# Fitting a minibinder to a BPSL0067 family protein

A tyrosine on a loop of the target, a BPSL0067 family protein from Massilia, lies at the heart of this binding site. Helices 1 and 3 of a 73-residue minibinder both rest against it. All structures and binding outcomes described here are computed rather than measured.

Target sequence: MSFVYHGALFLENKPKVDGGECARLIQNLLPWVGHTSRWQPGENVIDVLASGRQIEQGTAIATFVDGRYPTYGHRHAALFLWPITSCTFDPKTGQCKIMAIKMMDQWNPHPGAHFKKDHISSRDVLPYGKNAAAWPISDNASMFYIIE

Starting binder: SREALRERLPAVVEQFEGVREAIRENGAESAAARALEREILRLIREVRDENAYDPEIFEEIHEKLQEYLAHLR

Modelled complex:
Amino acid sequence: MSFVYHGALFLENKPKVDGGECARLIQNLLPWVGHTSRWQPGENVIDVLASGRQIEQGTAIATFVDGRYPTYGHRHAALFLWPITSCTFDPKTGQCKIMAIKMMDQWNPHPGAHFKKDHISSRDVLPYGKNAAAWPISDNASMFYIIE
Amino acid sequence: SREALRERLPAVVEQFEGVREAIRENGAESAAARALEREILRLIREVRDENAYDPEIFEEIHEKLQEYLAHLR
């Protein structure tokens, strides 16, 4: 069972909520998603998209390690918006490549971080593969799963 | 670790080449996109040729790849 916030696109440039942490956005908008300790990984986002299936706009997604949303280290939660694709016009193959996913999120930058995150905003995240070593998993679309 | 960073480079190059080809195929190669292409190539070569496996360089490549991808639309 997945969790969907249908107003996700309209969050762009809205003030951050509940102190600005990434998981708090999901919990604020979808209270029945529960505490992060109960979150379970559904299907991998890139795998679903690569299979030709769609993910509903506003679906809650997160990074998971060993089947759990981490309590330490790199972790992220967001609302899926849509894939960024590049398609060939070859009618024989109909090939579309998943270049990135667009997600709606918030977070609080760490001291010294280059990035600003002053509001809830959307961003594109590229898929570097599930086995790309030492990526910060929040910057790798391949590490996102549907929250169940 | 530096070994983990070395393992990142092939994935970075693969994604950059994919985005570059998509931009070219869609006719989206503006002056700003070409400038981003040059900068990303410079950073990749710095890592590959200068053995500069540094997290900050990979962070900069990530940022520039996101900006570069935005030209694809």

The tyrosine is the target's Tyr128, and the site extends to Trp135, Leu126, Asp124 and Met99. Each round alters the current lead, the best design so far, beginning with the starting binder. Every change is to a binder residue.

## Round 1: Leu69→Ile

If the binder is altered by Leu69→Ile, it is predicted to bind far less strongly. Leu69, in helix 3, packs against the target's Asp124 and Leu126, whereas the variant finds no reliable docking position. Isoleucine is equally hydrophobic but branches nearer the backbone, suggesting that shape matters here.

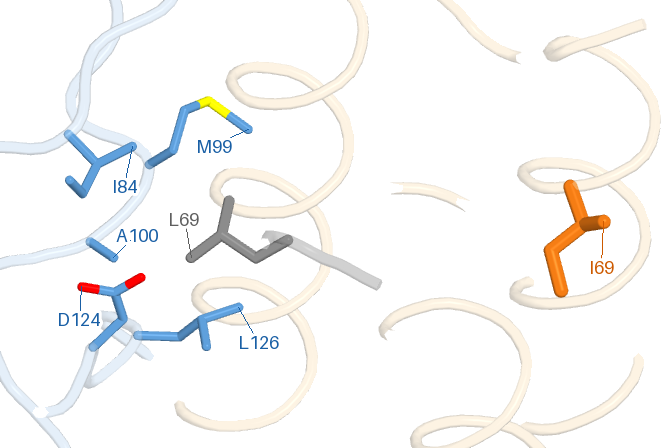
Leu69→Ile, overlaid on the earlier pose near the target's Asp124 and Leu126, with the old side chain gray, the new one orange and target residues blue. The close-ups each come from a single predicted structure, whose polar contacts are dashed; the text goes by what most predictions agree on, which may be fewer bonds.

## Round 2: Ala4→Leu, Val12→Asn and Gln66→Gly

Once Ala4→Leu, Val12→Asn and Gln66→Gly are made, the binder is expected to grip more loosely than the current lead. In helix 1, Leu4 only grazes the target's Ala134, where alanine packs, while Asn12 keeps valine's contact with Trp135. In helix 3, Gly66 forfeits glutamine's hydrogen bond to the target's Asp124 backbone, and the binder's His62 stops packing on Tyr128. These losses may outweigh new contacts with the target's Ser86 and Thr88, but no single change can be blamed.

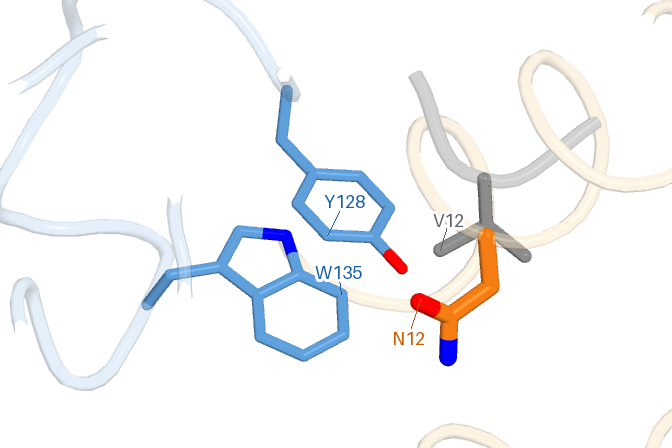
Val12→Asn beside the target's Tyr128 and Trp135.

## Round 3: Leu69→Glu

The change is Leu69→Glu, and the predicted outcome for binding is a steep decline. Leucine's packing gives way to a complex that cannot be modelled with confidence. A carboxylate probably suits neither of the target's neighboring residues, the acidic Asp124 and the nonpolar Leu126.

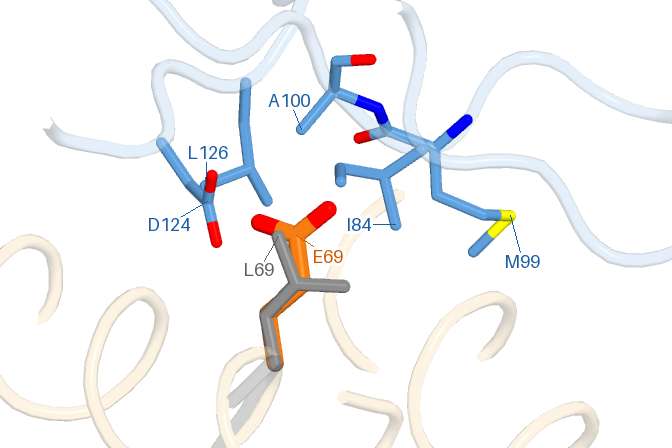
Leu69→Glu, overlaid on the earlier pose near the target's Asp124 and Leu126.

## Round 4: Gly18→Tyr

Setting Gly18→Tyr against the current lead gives the lead a large advantage in predicted binding. Gly18, in helix 1, just brushes the target's Lys97 and Met99, and with tyrosine no dependable pose emerges. Glycine may allow a close approach that leaves no room for an aromatic ring.

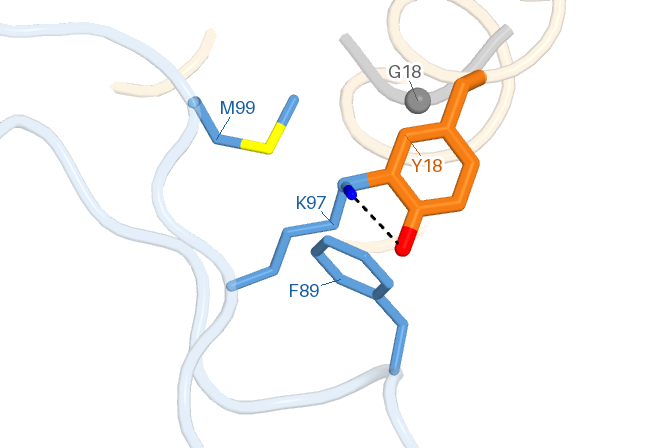
Gly18→Tyr near the target's Phe89, Lys97 and Met99.

## Round 5: Leu72→Lys

Leu72→Lys is predicted to reduce affinity sharply. Leu72, late in helix 3, makes only glancing contact with the target's Thr85, Ser86 and Met99, yet the lysine variant has no convincing placement. Such light contacts do not explain so large an effect, though a charge may be unwelcome beside methionine.

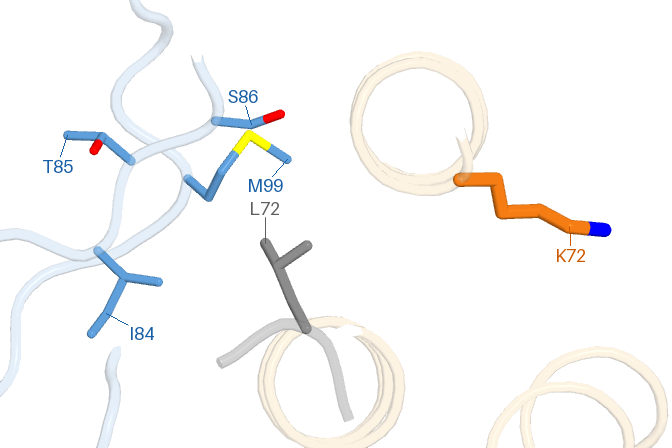
Leu72→Lys, overlaid on the earlier pose near the target's Ile84, Thr85, Ser86 and Met99.

## Round 6: Gln15→Val

The computed verdict on Gln15→Val is a probable gain in affinity. Gln15, in helix 1, packs on the target's Pro127 and Tyr128 and hydrogen-bonds to the Pro127 backbone. Valine gives up that bond and packs on Leu126 and Tyr128, while the binder's Ala22 gains contact with Met99. A compact hydrophobic group seems to suit this nonpolar surface better. The variant becomes the current lead.

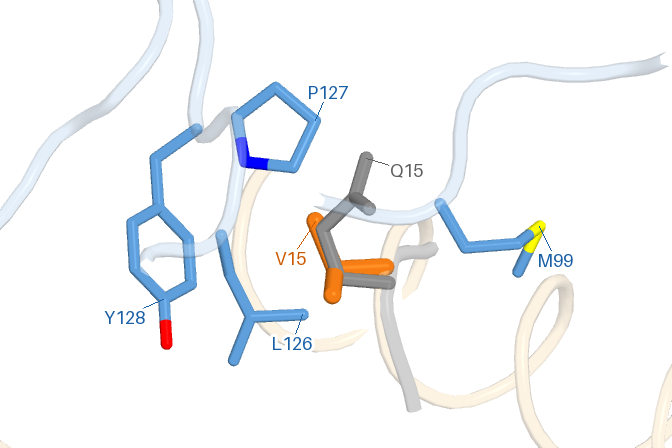
Gln15→Val near the target's Leu126, Pro127 and Tyr128.

## Round 7: Arg8→Leu

If the binder carries Arg8→Leu, it is predicted to bind about as strongly. Arg8, in helix 1, hydrogen-bonds to the target's Ala134 backbone and packs on Ala134, Trp135 and Pro136. Leucine retains only the Ala134 packing, although the binder's Val12 now reaches Tyr128, which may compensate. The lead keeps arginine.

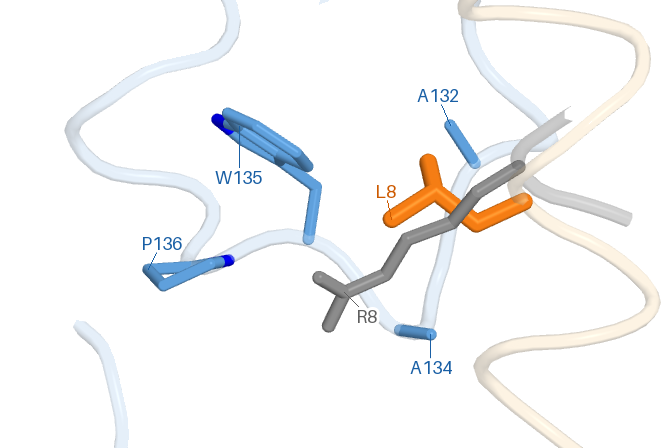
Arg8→Leu beside the target's Ala134, Trp135 and Pro136.

## Round 8: Val12→Ala

With Val12→Ala in place, the binder is expected to grip more tightly than the current lead. Valine packs on the target's Trp135, whereas alanine only skims Trp135 and Tyr128. The contacts alone do not explain the gain; alanine's preference for helices, or the room it leaves these rings, may contribute. Ala12 is carried forward with Val15.

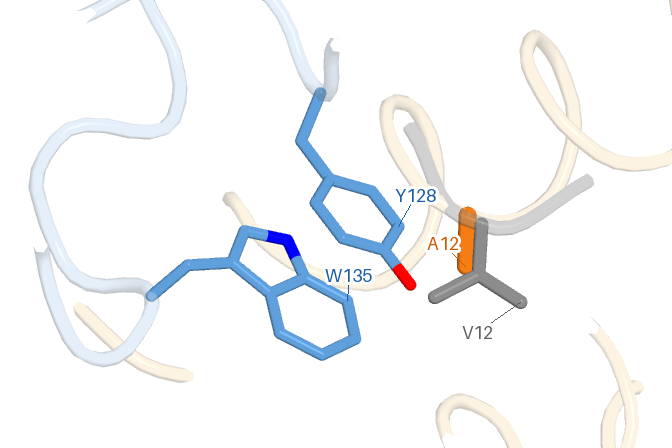
Val12→Ala beside the target's Tyr128 and Trp135.

## Round 9: Glu7→Ala, Glu25→Asp and His71→Phe

Glu7→Ala, Glu25→Asp and His71→Phe are made together, and the predicted outcome is an improvement. In helix 1, Ala7 packs on the target's Ala134, where glutamate only grazes Asn131, and the shorter Asp25 draws back from Thr88. Position 71, in helix 3, has no stable target contact before or after. The binder's terminal Arg73 also gains packing on Asp124. Credit cannot be apportioned, and all three changes enter the lead.

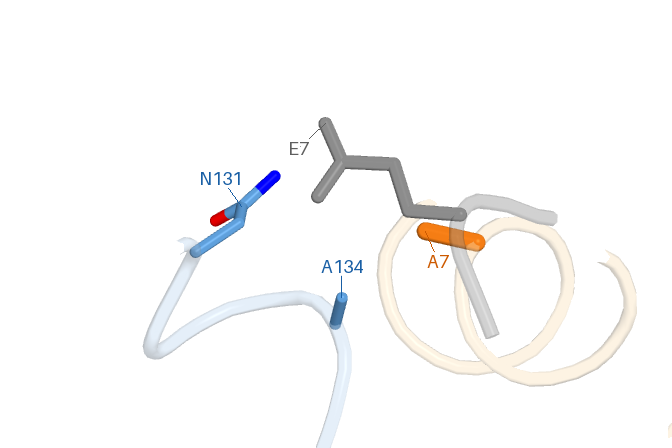
Glu7→Ala near the target's Asn131 and Ala134.

## Round 10: Glu21→Lys

Glu21→Lys against the current lead is a tie in predicted binding. Glu21, in helix 1, forms a salt bridge with the target's Lys97, while lysine merely brushes Thr88; the binder's Ala7 also leaves Ala134. The bridge may be worth little because water competes for surface charges. Glu21 stays.

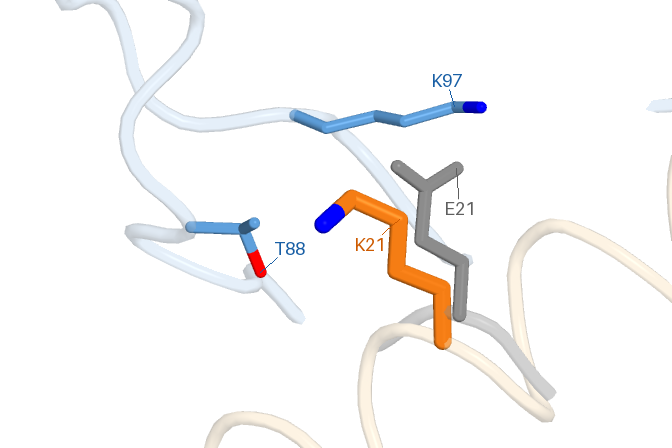
Glu21→Lys near the target's Thr88 and Lys97.

## Round 11: Glu21→Asn

Glu21→Asn is predicted to roughly preserve affinity. The neutral asparagine loses the salt bridge to the target's Lys97 and makes no lasting contact in its place. With negative, positive and neutral residues faring alike, charge here appears unimportant. The lead is unchanged.

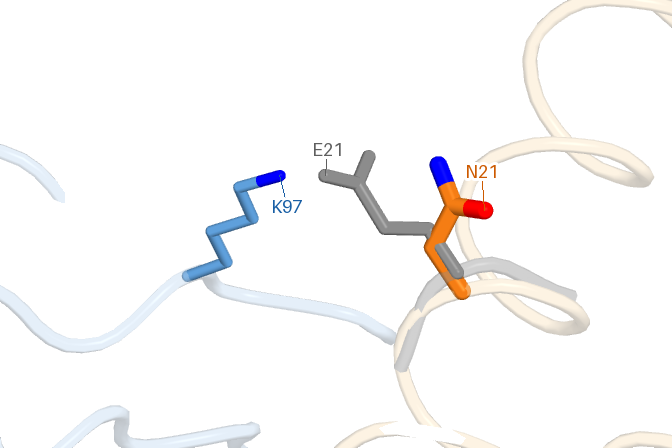
Glu21→Asn near the target's Lys97.

## Round 12: Ala11→Met, Glu21→Pro and Leu69→Phe

The computed verdict on Ala11→Met, Glu21→Pro and Leu69→Phe is a probable large loss in affinity. Met11 extends alanine's contact with the target's Tyr128 to Gly129, Ala134 and Trp135. Phe69 adds Ile84 and Met99 to leucine's partners, now Ala100, Asp124 and Leu126. Pro21 loses the salt bridge, and the binder's Ala7, Ala22 and Asn26 lose their holds on Ala134, Met99 and Ser86, respectively. The bulkier residues may wedge the surfaces apart, or proline may distort helix 1; this round cannot distinguish the two.

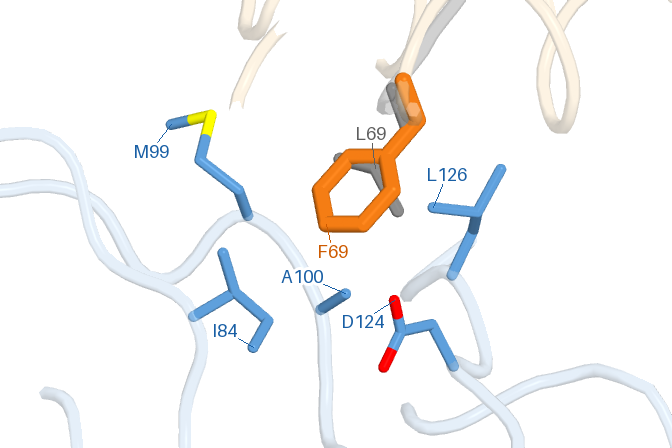
Leu69→Phe among the target's Ile84, Met99, Ala100, Asp124 and Leu126.

## Round 13: Ala11→Ile

If the binder takes Ala11→Ile, it is predicted to bind less strongly. Both residues pack on the target's Tyr128 from helix 1. With isoleucine, however, the binder's Ala7 leaves Ala134, His62 leaves Trp135, and Leu69 trades Leu126 for Met99. Extra bulk against the tyrosine probably shifts both helices, which would also fit the Met11 variant. Ala11 remains.

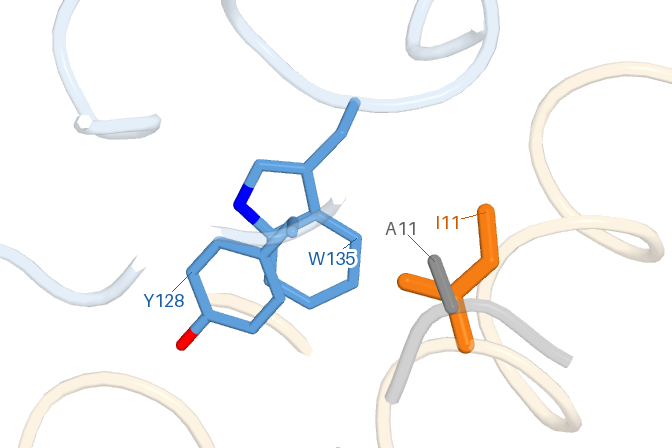
Ala11→Ile beside the target's Tyr128 and Trp135.

## Round 14: Ala22→Glu, Asp25→Glu and Glu63→Pro

Once Ala22→Glu, Asp25→Glu and Glu63→Pro are made, the binder is expected to grip far more loosely, and it docks differently. Glu22 keeps alanine's contact with the target's Met99 and adds a hydrogen bond to Ser86. Glu25 loses aspartate's faint touch on Thr88, and Pro63 loses glutamate's packing on Phe115. Proline, lacking a backbone amide hydrogen, could disrupt helix 3, but its effect is not isolated.

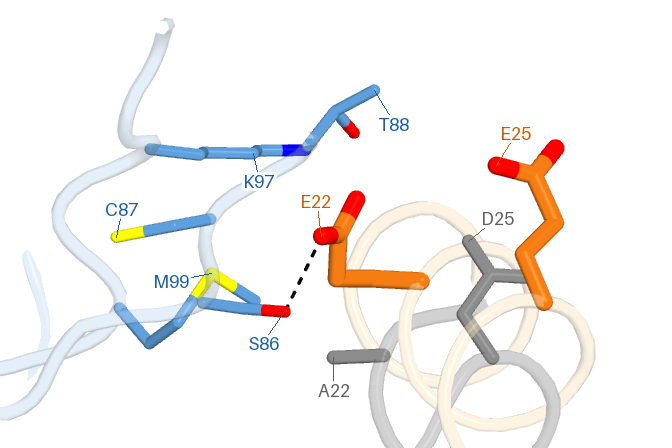
Ala22→Glu and Asp25→Glu near the target's Ser86, Thr88 and Met99.

## Round 15: Arg8→Tyr, Leu72→Val and Arg73→Glu

The changes are Arg8→Tyr, Leu72→Val and Arg73→Glu, and the predicted outcome is a decline. Tyr8 keeps arginine's contact with the target's Trp135, drops Pro136 and hydrogen-bonds to Tyr128. Val72 loses the packing that leucine now makes on Met99. Arg73, although near the target's positive Lys102, forms a salt bridge with Asp124; Glu73 packs on Ile84 but brings a like charge to that aspartate. Repulsion and lost packing, including at the binder's Ala7 and Ala12, may share responsibility.

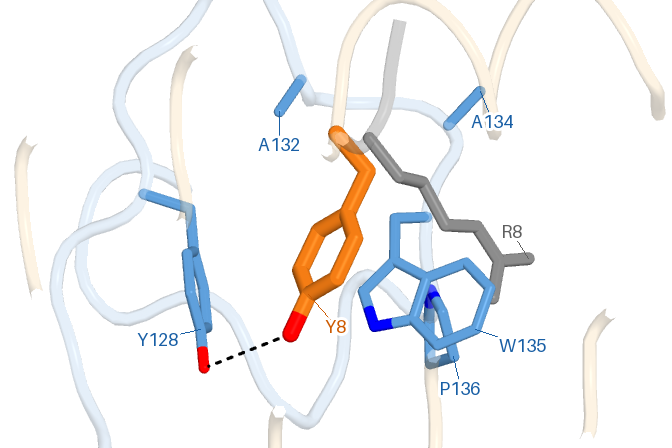
Arg8→Tyr near the target's Tyr128, Trp135 and Pro136.

## Round 16: Ala7→Gly, Asn26→Gln and Glu56→Arg

Setting Ala7→Gly, Asn26→Gln and Glu56→Arg against the current lead gives the lead the advantage in predicted binding. Gly7 lacks the methyl group that packs on the target's Ala134. Gln26, in helix 1, loses asparagine's hydrogen bond to Ser86 and only grazes Thr85. Position 56, in helix 3, has no consistent target contact either way, yet the binder's Arg73 loses its bridge to Asp124. Any of these losses could contribute.

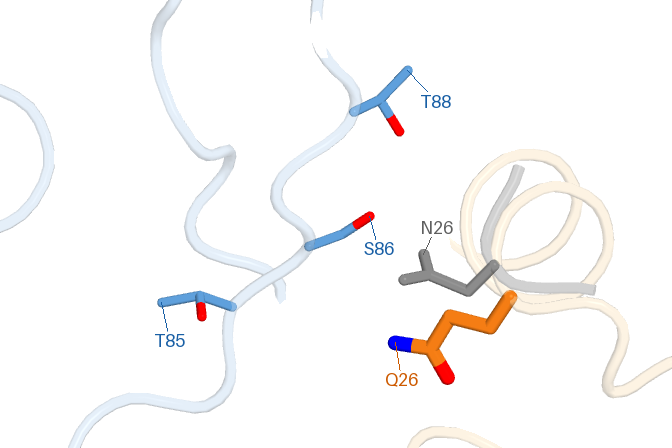
Asn26→Gln near the target's Thr85, Ser86 and Thr88.

## The final design

The best design comes from round 9 and carries Glu7→Ala, Val12→Ala, Gln15→Val, Glu25→Asp and His71→Phe. It is predicted to bind far better than the starting binder, through a confidently modelled interface.

Final binder: SREALRARLPAAVEVFEGVREAIRDNGAESAAARALEREILRLIREVRDENAYDPEIFEEIHEKLQEYLAFLR

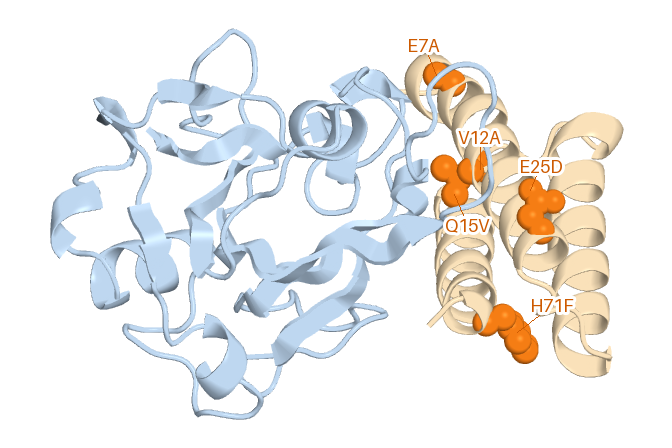
The final complex, with the target pale blue, the binder pale orange and side chains that differ from the start as orange spheres.

## What this target wants from a binder

The predictions favor small nonpolar side chains where helix 1 crosses the target's Leu126, Tyr128 and Trp135: alanine at binder positions 11 and 12, and valine at 15. Farther along, Gly18 seems to provide clearance, while Val19 and Ala22 rest on the target's Met99.

On helix 3, they favor leucine at 69, where even isoleucine fares much worse, and at 72, against Met99. The binder's Phe58, His62 and Leu65 complete the packing around Tyr128 and Trp135, although they are untested.

Support is less direct for the binder's Ala7 on Ala134, Asn26 at Ser86, and Gln66 and Arg73 at Asp124, since these are varied only alongside other changes. Position 8 accepts arginine or leucine, and position 21 accepts glutamate, lysine or asparagine.

The predictions disfavor bulk at 11 and 18, glutamate at 69 and lysine at 72. More tentatively, they discourage proline within the helices and a negative charge at 73. Overall, they reward a close fit above added bulk or extra polar bonds.